# Substitutions in a minibinder against ribosomal protein uL23

A lone tryptophan marked one edge of the site on the target, large ribosomal subunit protein uL23. From it, a largely nonpolar surface ran toward a helix bearing two acidic side chains.

Target sequence: MKEKQKKGKENYNPWNILIYPHLAEKSINMVDAENKLVFIVRKDANKKDIKEAVERGFDVKVEKVNVEITRKGQKKAYVKLKSQYSASDIASRLGLI

Starting 63-residue, three-helix binder: SYREIFRSLKTLREARRAMEDAVDAILESDDGEERMELFIFIFATQLKYKEIKKREEAEAANQ

Predicted structure:
């Protein structure tokens, strides 16, 4: 499964950009309350990169992305999904649990 | 497996520990498929964490 995507031009892997979901309870609560996902992402990723990674990785459409640098120097992304997509339903929809 | 671990989580402490362990595993992995599975596991466990917390709060309020 190393070559999950047989590509001539793109060696794209969203999981090289999206590192892990941010674990703070405030970030967890945003999933239902604001339809937002909060991720720790690669420091050199910009908003466009993050939007693409989320859209392709979760098969959704993103309304907007906001980023900030944490006190530990990590890049944190707040990703709001378009209203036709539910952040809380993603894991179920992907059939992973 | 992560599916078995996910099903076994019963408390907030267990869920938090599992998510933290999964983050450590992501940081050590060089396999994109494994990182994807761990990422999704953390995300799903966050939702379960909320469910457990809501249940515990309701029980504390004697509902």
């Amino acid at each position: 499964m190393k070559e999950k995507q047989k590509k001539g031009k793109e060696n794209y892997n969203p999981w090289n950009i999206l590192i892990y979901p941010h674990l703070a309870e405030k970030s967890i609560n945003m999933v239902d309350a604001e339809n937002k996902l909060v991720f720790i992402v690669r420091k050199d990723a910009n908003k466009k990169d993050i939007k693409e990674a989320v859209e392709r990785g979760f098969d959704v459409k993103v309304e907007k992305v906001n980023v900030e640098i944490t006190r530990k120097g990590q890049k944190k992304a707040y990703v709001k999904l378009k209203s036709q997509y539910s952040a809380s339903d993603i894991a179920s929809r992907l059939g992973l649990i | 497996s992560y599916r078995e671990i996910f099903r076994s989580l019963k408390t907030l402490r267990e869920a938090r520990r599992a998510m933290e362990d999964a983050v450590d595993a992501i940081l050590e992995s060089d396999d994109g498929e494994e990182r994807m599975e761990l990422f999704i596991f953390i995300f799903a466990t966050q939702l379960k964490y909320k469910e457990i917390k809501k249940r515990e709060e309701a029980e504390a309020a004697n509902q």

All structures, gains, losses and ties were computed, not measured. Each round modified the template, meaning the best design so far, and all substitutions were in the binder.

## Round 1: R16→M

R16, on helix 2, formed a salt bridge with target E25. Methionine there scored level with the template and was not kept. It only grazed target L23, suggesting that the lost bridge had contributed little.

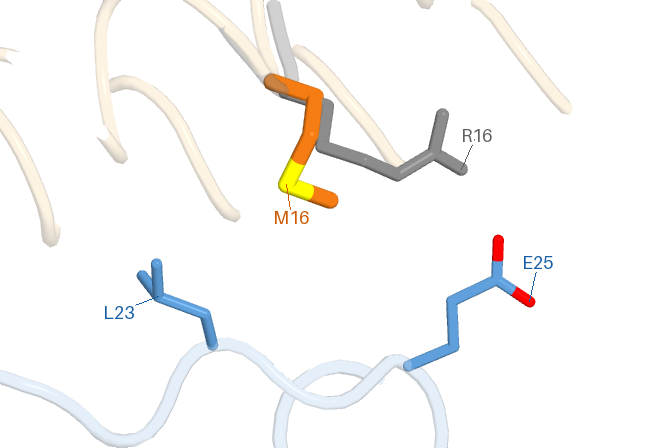
R16→M near target L23 and E25, with the old side chain gray, the new one orange and target residues blue. Here and below, any dashes link polar atoms that lie close in one sampled model; the text follows the consensus of the predictions, so the two can differ.

## Round 2: F6→N and K50→H

F6, on helix 1, lay against target I97, while K50, on helix 3, touched target I28 and paired with D32. The variant scored below the template. N6 scarcely reached I97, and H50 traded the salt bridge for contact with target E25 and a hydrogen bond to the L23 backbone. Either loss could have been responsible.

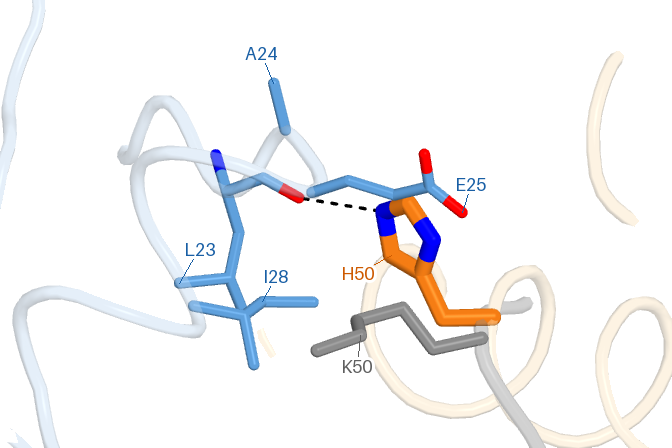
K50→H near target L23, E25 and I28, with the old binder superimposed on the new pose.

## Round 3: F6→W and M19→W

F6 rested on target I97, and M19, on helix 2, on target L23. The double-tryptophan variant was predicted to bind far worse. W6 made no lasting contact, while W19 still met L23. The bulky rings may have fitted poorly, though neither was tested alone.

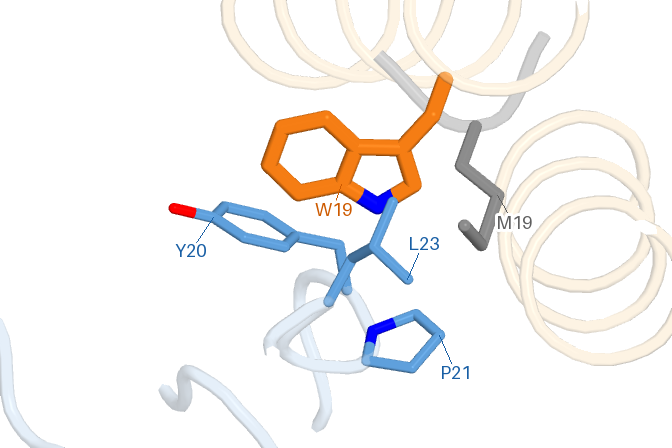
M19→W beside target Y20, P21 and L23.

## Round 4: M19→S

M19, the neighbor of target L23, was next changed alone. The calculation disfavored serine. S19 still touched L23, but a small polar group probably covered the leucine less well than flexible, nonpolar methionine.

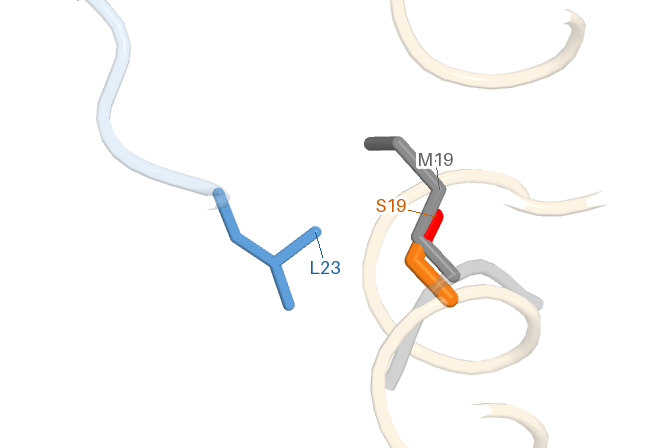
M19→S beside target L23.

## Round 5: Q46→M

Q46, on helix 3, hydrogen-bonded to the backbone of target H22 and touched I28. The substitution was predicted to stabilize the complex and entered the template. M46 lay against target L23 and I28, and binder R16 and G32 gained hydrogen bonds to the target. Nonpolar packing and these adjustments may have outweighed the lost bond.

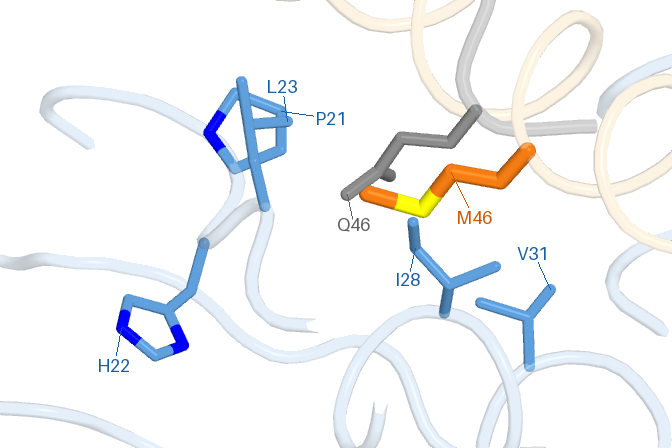
Q46→M among target H22, L23 and I28.

## Round 6: R3→K

R3, on helix 1, hydrogen-bonded to the backbone of target G95. Lysine made no appreciable predicted difference, so the template stood. K3 leaned on target L96 instead, perhaps an even exchange.

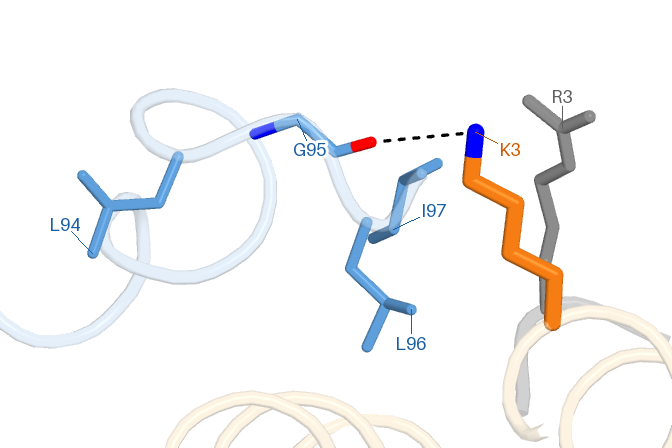
R3→K near target G95 and L96.

## Round 7: E37→K

E37, on helix 3, only brushed target L94. The charge reversal scored about the same and was set aside. K37 just reached target L96, so the position was probably too peripheral for charge to matter.

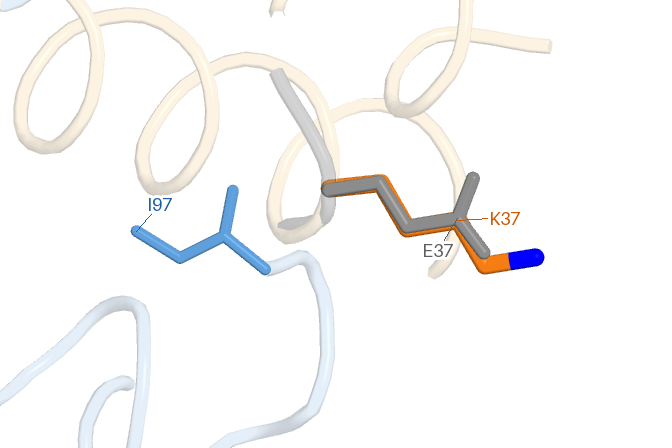
E37→K with target I97.

## Round 8: A44→G

A44, on helix 3, sat against target A91. The calculation was indifferent to glycine, and alanine stayed. G44 made only faint contact with target A91 and L96, implying that the methyl group added little.

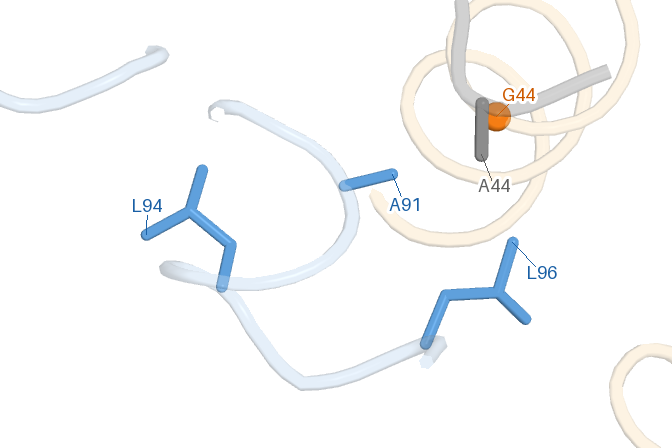
A44→G near target A91, L94 and L96.

## Round 9: F39→V and M46→Q

Binder F39, on helix 3, contacted target W15, L18, I19, Y20, P21, F39 and F58, while M46 touched target L23 and I28. The pair roughly tied with the template and was not adopted. V39 retained target W15, P21, F39 and F58, and Q46 regained its bond to H22. The pocket apparently did not require an aromatic ring.

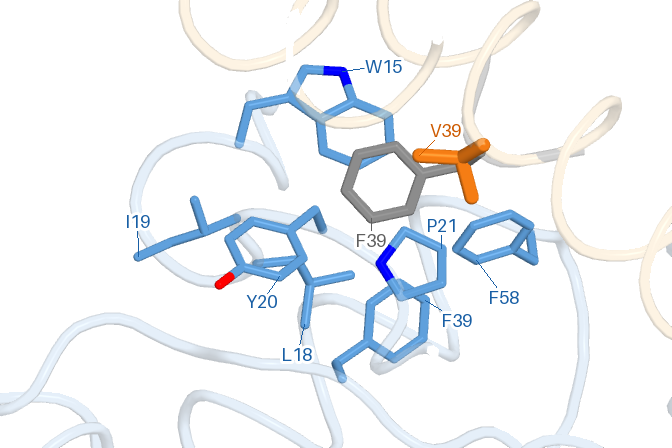
Binder F39→V among target W15, P21, F39 and F58.

## Round 10: Y2→F and K50→V

Y2, on helix 1, had no persistent target contact, whereas K50 touched target I28, bonded to the N29 backbone and paired with D32. This variant scored above the template and replaced it. F2 stayed off the target and V50 only skimmed I28 and D32, but binder K53 bonded to N29 and binder K54 took over the D32 salt bridge. These lysines may have been better placed, although neither substitution was isolated.

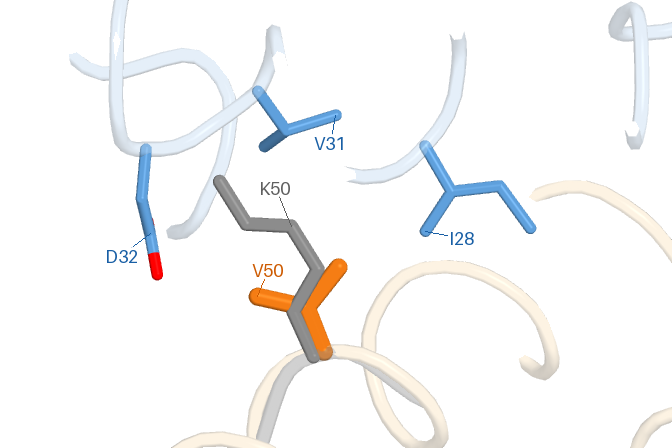
K50→V near target I28, V31 and D32, with the old binder superimposed on the new pose.

## Round 11: F43→R and Y49→S

On helix 3, F43 nestled among target P21, L37, F58 and I90, and Y49 hydrogen-bonded to target E25 and touched I28. The substitutions were predicted to destabilize the complex severely. The variant could not be placed reliably, leaving its contacts unknown. A charge in a hydrophobic pocket was a plausible cause, as was the missing tyrosine.

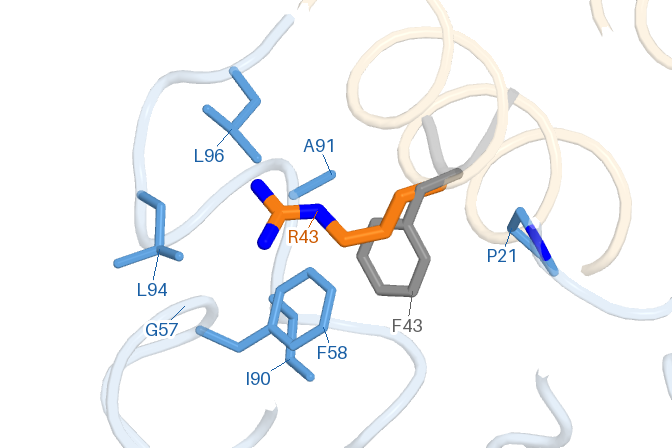
F43→R near target P21, F58 and I90, with the variant superimposed on the earlier pose.

## Round 12: F39→M and M46→A

Binder F39 still filled the pocket around target P21 and F58, and M46 now touched only target I28. The calculation favored the pair, which was carried forward. M39 met target L18, P21, F39 and F58, A46 met target V31, and binder M36 shifted from target W15 to G57 and F58. Less bulky side chains may together have let helix 3 settle better.

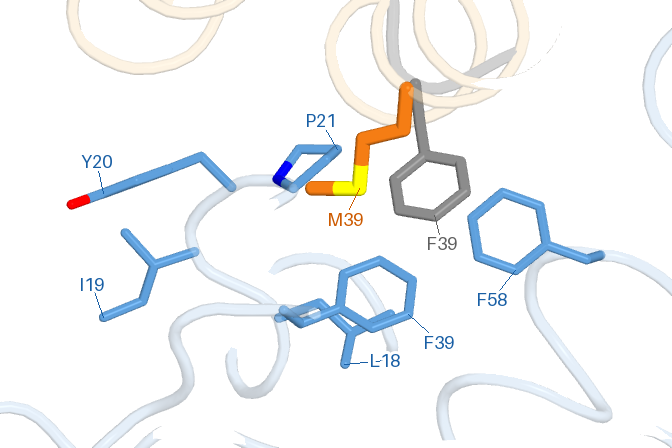
Binder F39→M among target L18, P21, F39 and F58, with the old binder superimposed on the new pose.

## Round 13: M39→N and A46→Q

M39 occupied that same pocket, and A46 adjoined target V31. Predicted binding was essentially unchanged, so the template remained. N39 touched target W15, P21 and F58, while Q46 again bonded to the target H22 backbone, possibly offsetting poorer nonpolar packing.

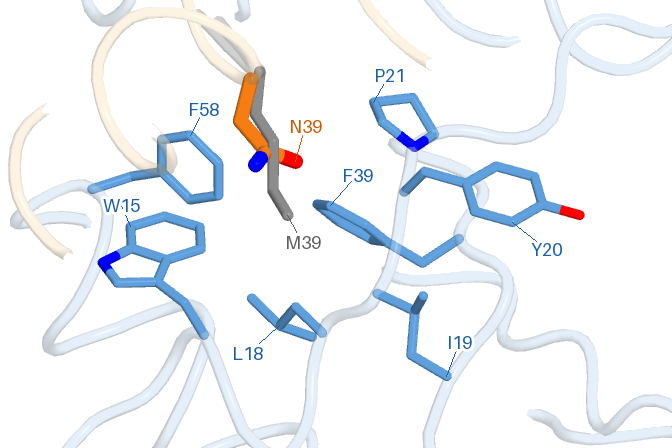
M39→N among target W15, P21 and F58.

## Round 14: F2→M and K53→N

F2 lightly touched target L94 and L96, and K53, on helix 3, paired with target E25. The variant scored on a par with the template and was dropped. M2 grazed L96 and N53 lost contact. The bridge was perhaps dispensable because binder R16 and Y49 also engaged E25.

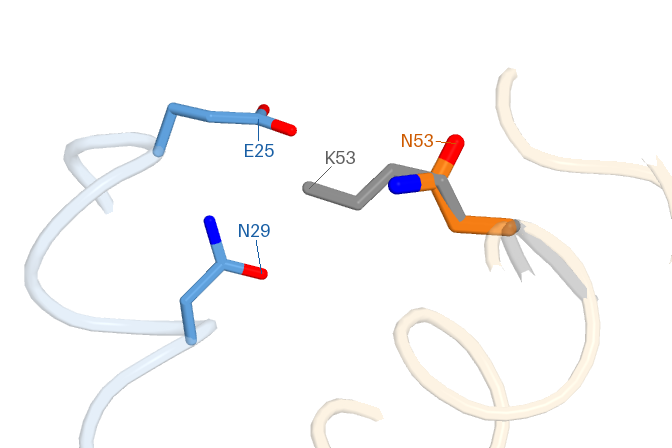
K53→N near target E25 and N29.

## Round 15: E37→K and K53→R

E37 now rested on target L94, and K53 formed its bridge to target E25. The calculation showed no preference, and neither substitution was retained. Both contacts survived, and R53 added a hydrogen bond to target N29, probably worth little in competition with water.

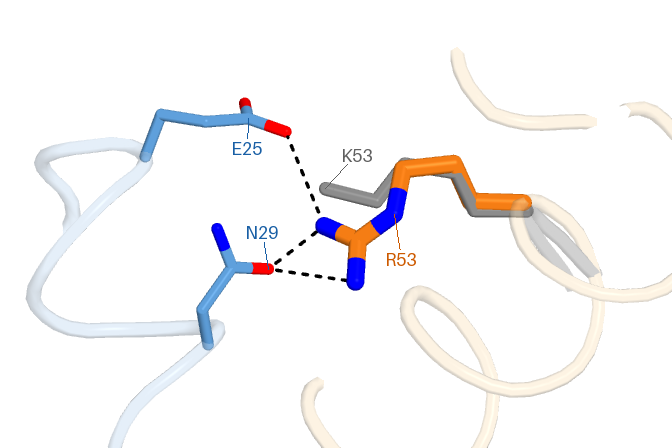
K53→R near target E25 and N29.

## Round 16: A46→V and L47→Y

A46 touched target V31, and its neighbor L47 contacted target V31, D32, A87 and S88. The variant was predicted to bind worse. V46 added target I28 and Y47 bonded to the V31 backbone, but binder M19, E37 and A44 lost packing contacts. The combined bulk may have nudged the helices out of position.

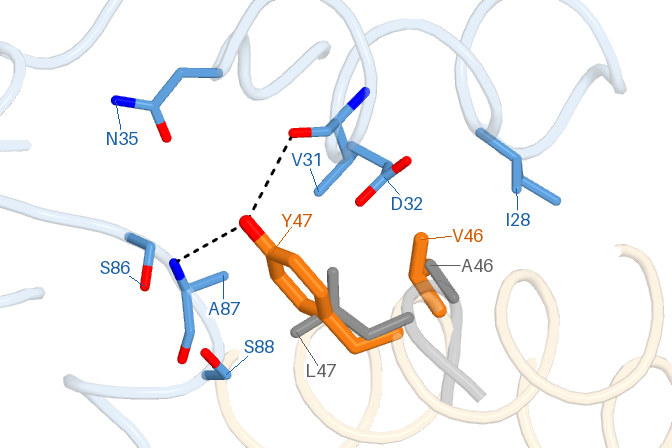
A46→V and L47→Y among target I28, V31, A87 and S88.

## Round 17: M36→R and E37→K

M36, on helix 3, lay on target P14, G57 and F58, and E37 on target L94. The pair was neutral in the calculation, leaving the template in place. R36 moved to target W15, and K37 kept L94. Arginine often lies well against tryptophan, which may have compensated for the lost packing.

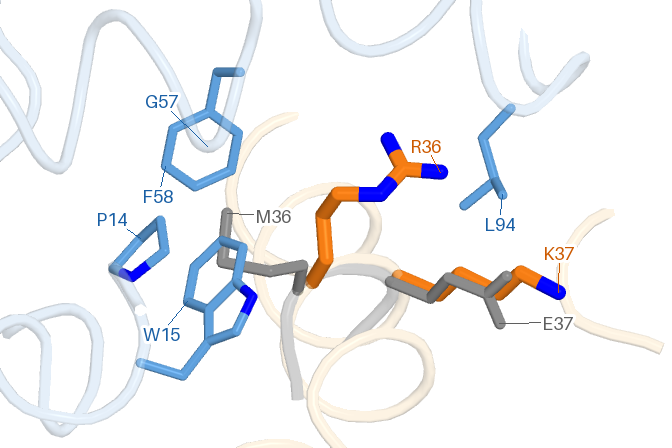
M36→R and E37→K near target P14, W15, F58 and L94.

## The design with Y2→F, F39→M, Q46→A and K50→V

The best design came from round 12. It scored far above the starting binder, and its interface was predicted with confidence.

Final sequence: SFREIFRSLKTLREARRAMEDAVDAILESDDGEERMELMIFIFATALKYVEIKKREEAEAANQ

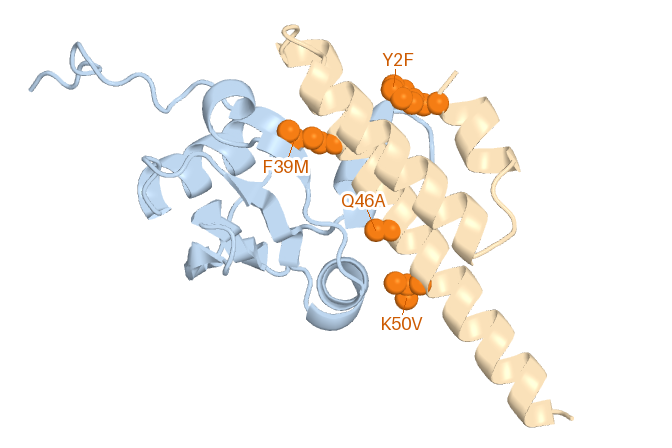
The final complex, with the target pale blue, the binder pale orange and the substituted side chains as orange spheres.

Overall, the predictions favored a nonpolar face on binder helix 3, with M39, I40, F43 and L47 covering the surface around target P21, V31, F58 and I90. Flexible methionine at 39 with small alanine at 46 gave a gain, although a polar pair there did about as well. On helix 2, methionine at 19 suited target L23 better than serine did. Binder Y49, K53 and K54 met the acidic target residues E25 and D32, with valine accommodated at 50, but individual salt bridges to E25 appeared expendable. Binder positions 3, 37 and 44 tolerated the changes tried.

The calculations argued most strongly against paired tryptophans at binder positions 6 and 19, and against replacing F43 and Y49 with charged and small polar residues. They also disfavored F6→N with K50→H, and enlarging positions 46 and 47 together.